# Nanobody design against a bacterial peptidoglycan-associated protein

Target, a bacterial peptidoglycan-associated protein: MKSFFQICLILLVGSVFINCQNKKIAAPTSNYSLQSVYFDYDQDFIRGDATGSMQGNAGYLKQHPNTTVTIEGNCDSRGTNEYNLALGQRRATSSKNYLVNLGISPSRMNTVSYGEEKQVCYNNNESCWQRNRRVDLRR

Starting nanobody, numbered sequentially like the target: EVQLVESGGGLVQAGGSLRLFCAASGFTFSDYLFAWLRQAPGKRREWVALIFPDGATFYADSVKDRFTISRDNAKNTVSLQMNSLKPEDTAIYFCARVSRRESVLWGQGTQVTVSS

Modelled complex:
Amino acid sequence: MKSFFQICLILLVGSVFINCQNKKIAAPTSNYSLQSVYFDYDQDFIRGDATGSMQGNAGYLKQHPNTTVTIEGNCDSRGTNEYNLALGQRRATSSKNYLVNLGISPSRMNTVSYGEEKQVCYNNNESCWQRNRRVDLRR
Amino acid sequence: EVQLVESGGGLVQAGGSLRLFCAASGFTFSDYLFAWLRQAPGKRREWVALIFPDGATFYADSVKDRFTISRDNAKNTVSLQMNSLKPEDTAIYFCARVSRRESVLWGQGTQVTVSS
Repeated sequence: MKSFFQICLILLVGSVFINCQNKKIAAPTSNYSLQSVYFDYDQDFIRGDATGSMQGNAGYLKQHPNTTVTIEGNCDSRGTNEYNLALGQRRATSSKNYLVNLGISPSRMNTVSYGEEKQVCYNNNESCWQRNRRVDLRR
Repeated sequence: EVQLVESGGGLVQAGGSLRLFCAASGFTFSDYLFAWLRQAPGKRREWVALIFPDGATFYADSVKDRFTISRDNAKNTVSLQMNSLKPEDTAIYFCARVSRRESVLWGQGTQVTVSS
């Protein structure tokens, strides 16, 4: 009697497990576009408030497995051009590494630094500098 | 007085290795970012490798996994270990001191020639 109940319970669990294995994994309910990621002054670490944007970027790349992107590092205008080229590269590399840790193949991502050469805002205030301290992802 | 002097360039066969050195003098070495750049004939000067004061390193894609930049703060030197050399690595290699506030200090360069 116990052996038949064990076999039946195993079969029932197996059936539930098979049904769970056959469950279609729904695609994310929202499609993401590639989003810029923003940095603090003189920093290249990915801020905690960028986690959602980076997860969205990874989601986009997983939904488009044949897409290669260029990760473009940018800085505000404070400092020498050469220093900002180096900092921009550091930001681009940190962003690439973050996406690798989210499961994106390194071969799908190139890095470039523009330093301070591609400003999107030219005023000398923090709100403007914040807009420039960024990484853009470009197809 | 304030200068960077590169050394260790030369002729090497493809697949070979070379180590460049950059000796710094006349300033507080540990405070600066250093870079290796290169200029091939008829080409613009391009960055190759960076090393920050905190020891973080970054490489151009064309040299990644083949070249290693390092610094010795006790000896005031920056090094570039170049492995698996290719003919397209042929260039004059420059050491640079990079600062947020001061203009770049360049060395005079050292020639690297990779024969096929």

All structures here were modeled, and all binding outcomes are predictions drawn from them, not measurements.

## CDR2 at the target helix

The first variant made the change F52W in the binder's CDR2, where the phenylalanine lay against A86 and R90 on a target helix. Carrying F52W, the binder was predicted to be stronger than the starting design. The tryptophan kept those contacts and reached target Y83 and L87, although binder L33 lost its packing against A86. The larger ring probably covered more of the helix's nonpolar surface. This variant became the template, the best design so far and the base for further changes.

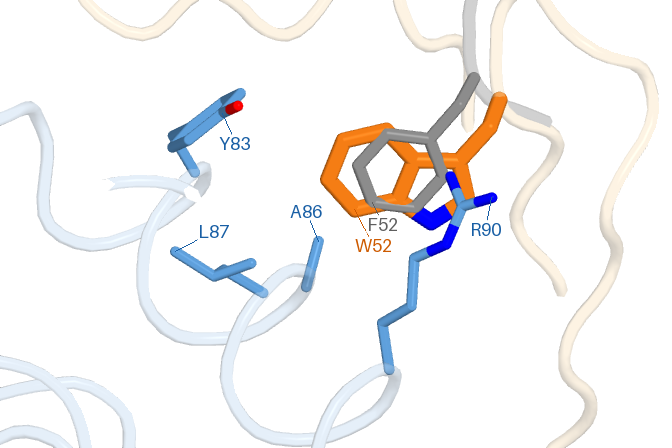
F52W beside target Y83, A86, L87 and R90, with the old side chain gray, the new one orange and target residues blue. Throughout, dashed lines are the polar contacts of just the one model drawn; the discussion ignores those that don't recur across predictions.

F58R, also in CDR2, replaced a ring that rested on target Q89, R90 and T93. For this variant, predicted affinity fell far below the template's. No reliable pose emerged, but losing a flat packing surface and placing a positive charge near target R90 were both plausible causes.

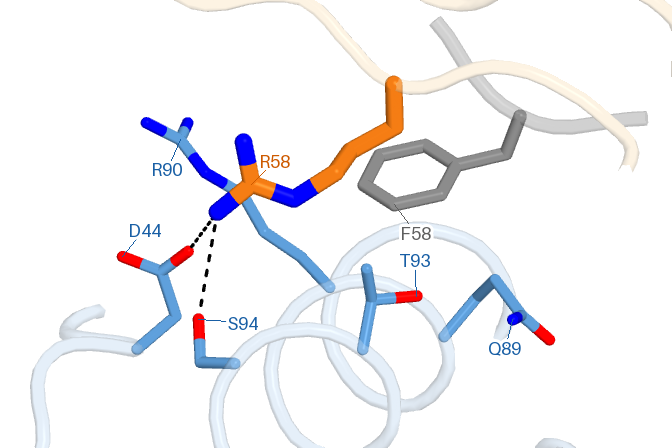
F58R with target Q89, R90 and T93.

## CDR3 around target T80

S99G removed the side chain of a CDR3 serine whose backbone hydrogen-bonded to T80, in a target loop. The change was a probable impairment. The hydrogen bond survived, so the contacts did not explain the loss; glycine may have made CDR3 more flexible and costlier to hold in place.

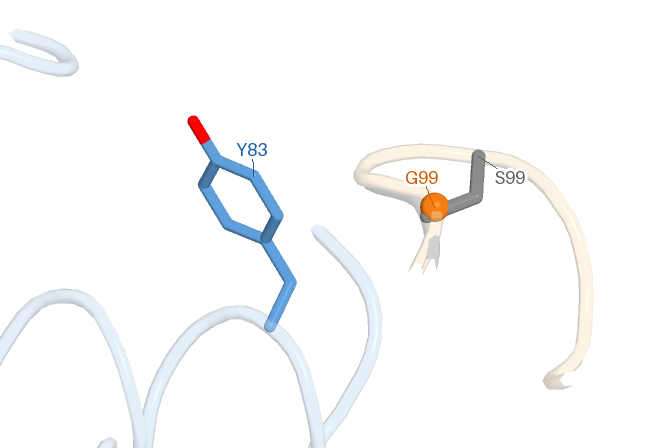
S99G near target Y83.

V98H, S99Y and R100I came together in CDR3. V98 had packed against target E82 and Y83, and S99 had bonded to T80. R100 had lain against target Y41, D42 and Y83, with a salt bridge to D42 and hydrogen bonds to Y41 and the backbones of R78 and T80. Predicted binding under these changes was severely impaired. The model found no convincing pose. Isoleucine could not replace arginine's polar bonds, but the damage could not be assigned to any one change.

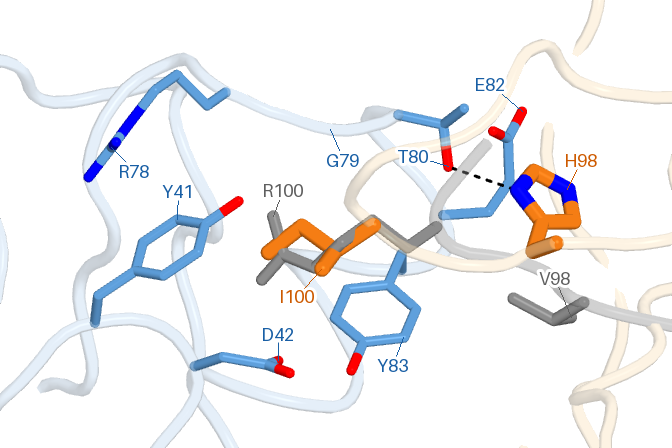
R100I and V98H with target Y41, D42, T80, E82 and Y83.

V98N alone put an amide in place of the valine against target E82 and Y83. Carrying it, the binder was expected to be much weaker than the template. The asparagine hydrogen-bonded to target T80 and still met Y83, but the pose shifted. Binder S99 and R100 lost their backbone bonds to T80, and V104 left E82. Binder W47 now met target E82 and L85, and binder L50 met E82. The new hydrogen bond apparently did not make up for unseating CDR3.

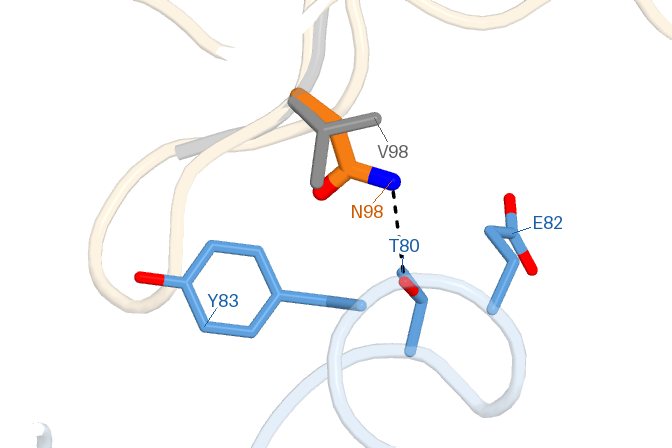
V98N with target T80, E82 and Y83, the old binder laid onto the new pose.

## The helix from E82 to T93

L50Y enlarged a CDR2 residue that touched target A86. For this variant, computed affinity rose above the template's. The tyrosine kept A86 and extended to target Q89, probably filling space along the helix that leucine left open. The template now carried F52W and L50Y.

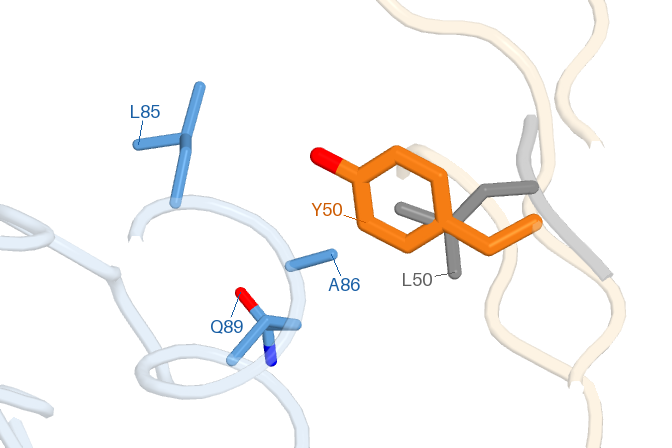
L50Y with target L85, A86 and Q89.

F58Y added a hydroxyl to a ring that, in this template, packed only against target Q89. The prediction was a wash. The tyrosine reached target R90 and T93 as well, so a wider footprint did not by itself mean a better prediction. The template kept F58.

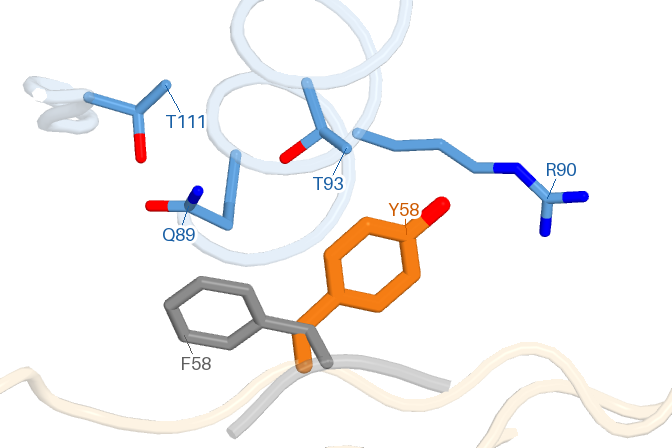
F58Y with target Q89, R90 and T93.

V98N was tried again, now alongside Y50, with the valine still resting on target E82 and Y83. Modeled binding was greatly impaired. This time the asparagine only grazed those two residues. The poor result on both templates suggested that this spot suited a compact nonpolar side chain better than an amide, which is costly to strip of water.

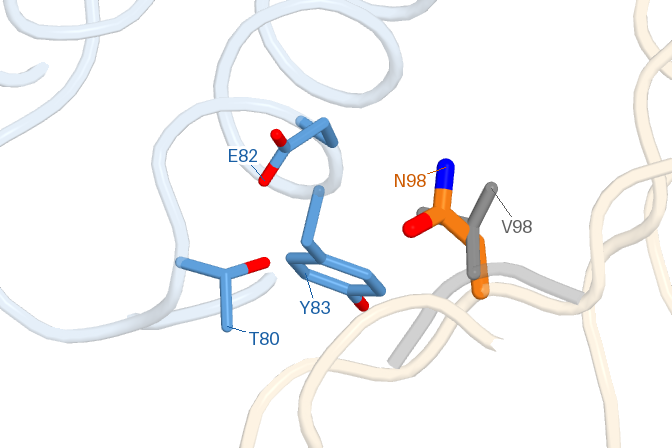
V98N with target T80, E82 and Y83.

## The helix and the Y41–D42 loop

The next variant combined A35T, F58Y and R100K. A35, in CDR1, had no consistent target contact, and F58 touched target Q89. R100 packed against target Y41, D42 and Y83, formed the D42 salt bridge and bonded to the backbones of R78 and T80. Carrying all three changes, the binder was predicted to be stronger than the template.

T35 also made no consistent contact, while Y58 spanned target Q89, R90 and T93 and hydrogen-bonded to R90. K100 gave up the R78 bond but kept the packing, the salt bridge and the T80 bond. Binder W47 gained contact with target Q89, and binder K64 came near the like-charged target K96. F58Y alone had been neutral and the others were never isolated, so the gain could be credited only to the set. All three changes entered the template.

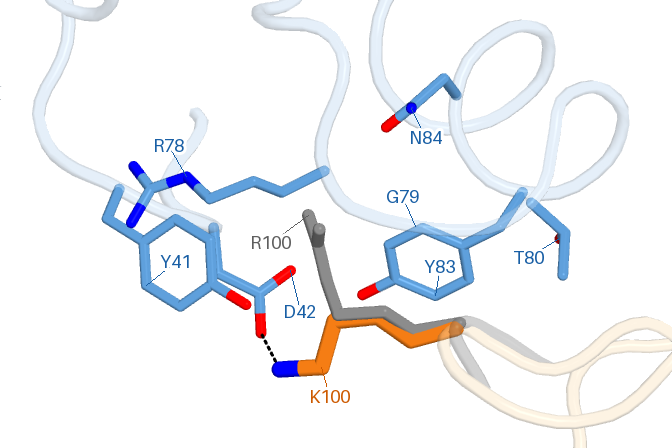
R100K with target Y41, D42, R78, T80 and Y83.

A56P, S99T and K100D followed. A56, in CDR2, only brushed target R90, and S99 bonded to T80. K100 held the D42 salt bridge, a backbone bond to T80 and packing against Y41, D42 and Y83. For this variant, predicted affinity fell steeply. P56 and T99 kept their predecessors' contacts, but D100 retained only Y83. A negative charge facing target D42 was the likeliest cause, although proline or threonine may have contributed.

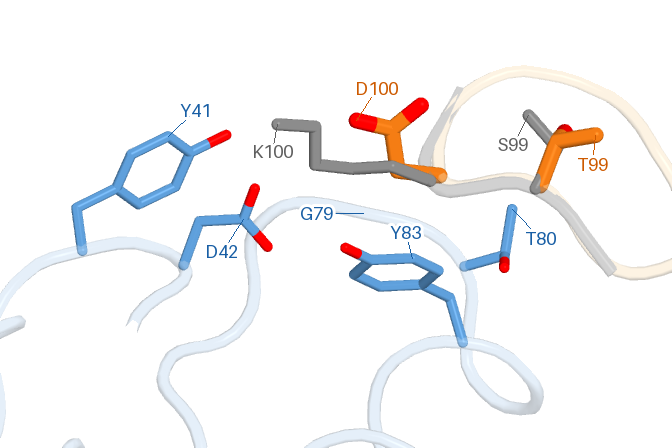
K100D and S99T with target Y41, D42, T80 and Y83.

## CDR1 and CDR2 around target A86

Y50K replaced the ring lying on target A86 and Q89 with a flexible, charged chain. The change was a probable impairment, and a large one. The binder could not be placed with confidence. Lysine presumably lacked the ring's broad face and was costly to bury against an alanine.

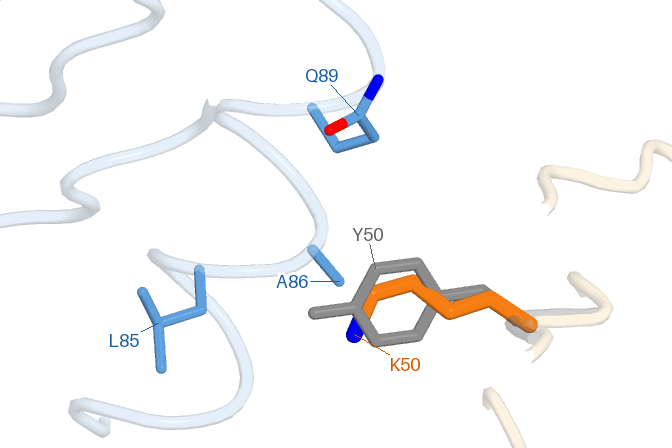
Y50K with target L85, A86 and Q89, the variant laid onto the earlier design's pose.

Y50S, Y58L and E102L were made together. Y50 had covered target A86 and Q89, while Y58 had covered Q89, R90 and T93 and bonded to R90. E102, in CDR3, had scarcely reached target T80. Binding was predicted to suffer badly. No dependable pose was found. Removing two rings from the helix was a reasonable explanation, but the individual effects could not be separated.

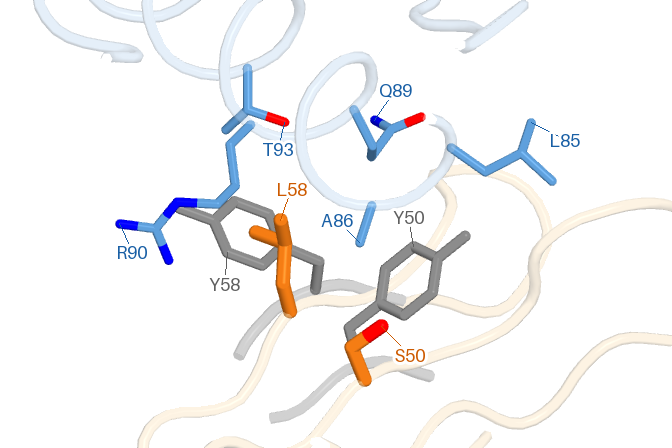
Y58L and Y50S with target A86, Q89, R90 and T93.

L33A shortened a CDR1 leucine that made only glancing contact with target Y83 and A86. Carrying it, the binder was expected to be far weaker than the template. The pose became uncertain, which such light contacts did not explain. The leucine may have supported neighboring binder residues in the binding surface.

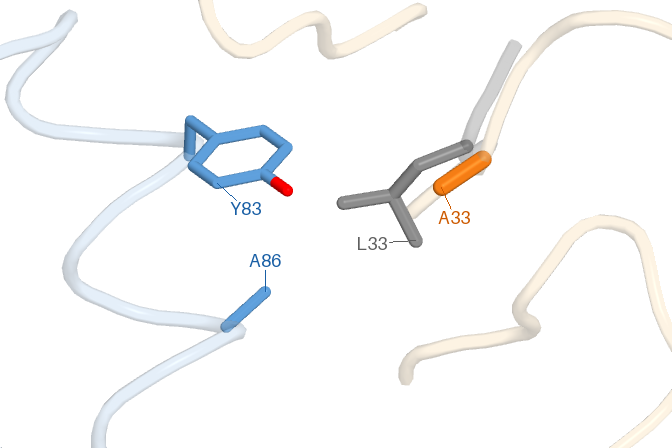
L33A with target Y83 and A86.

Another variant joined L33S, Y58W and E102S. L33 had brushed target Y83 and A86, and E102 had brushed T80. Y58 had lain across target Q89, R90 and T93, bonding to R90. Computed affinity dropped far below the template's. S33 made no consistent contact, and S102 stayed marginal. W58 packed against and hydrogen-bonded to Q89 but lost R90 and T93. Binder W47 moved from target Q89 to E82 and L85, Y50 lost Q89, and W52 lost Y83. Shrinking position 33, as in L33A, or enlarging position 58 could have caused this rearrangement.

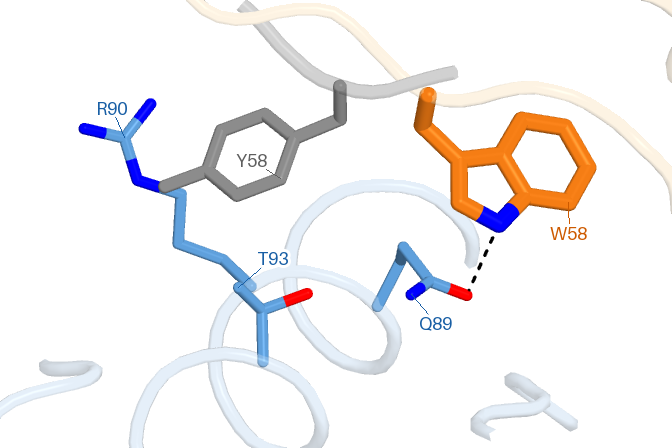
Y58W with target Q89, R90 and T93.

Y50L restored the original leucine in place of the tyrosine on target A86 and Q89. The prediction was a major impairment. Leucine kept A86 but lost Q89, mirroring L50Y and supporting the inference that the ring's reach mattered.

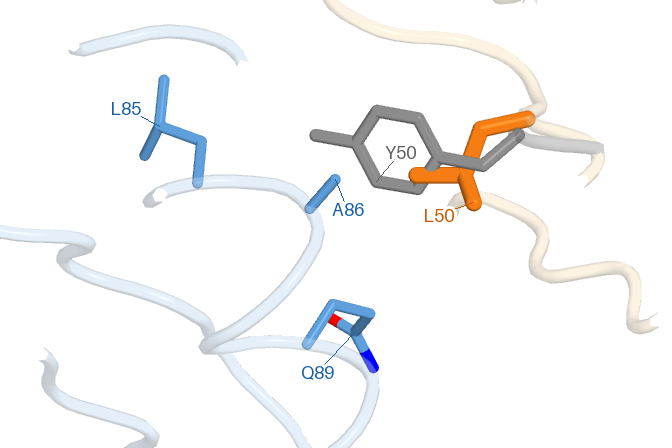
Y50L with target L85, A86 and Q89.

## The whole interface

The best design carried A35T, L50Y, F52W, F58Y and R100K. It had a confidently modeled interface and was predicted to bind far better than the starting nanobody.

Its sequence: EVQLVESGGGLVQAGGSLRLFCAASGFTFSDYLFTWLRQAPGKRREWVAYIWPDGATYYADSVKDRFTISRDNAKNTVSLQMNSLKPEDTAIYFCARVSKRESVLWGQGTQVTVSS

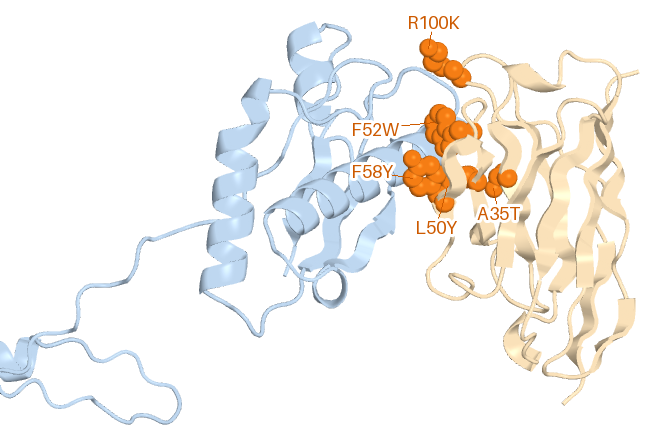
The final complex, with the target pale blue, the binder pale orange and side chains that differ from the start as orange spheres.

Along the target helix, the predictions favored aromatic side chains from CDR2: tryptophan at 52 over Y83, A86, L87 and R90, tyrosine at 50 over A86 and Q89, and tyrosine or phenylalanine at 58 near Q89 and R90. Binder D54 paired with target R90, and binder W47 and V104 packed against target Q89 and E82, respectively, though none of the three was varied.

In CDR3, the predictions favored valine at 98 against target E82 and Y83, serine at 99 with its backbone bonded to target T80, and lysine or arginine at 100 facing target D42. They disfavored leucine or lysine at 50, arginine at 58, asparagine at 98, glycine at 99 and shrinking binder L33, despite its slight contact. Removing or reversing the positive charge at 100 also looked unfavorable, although that was tested only alongside other changes.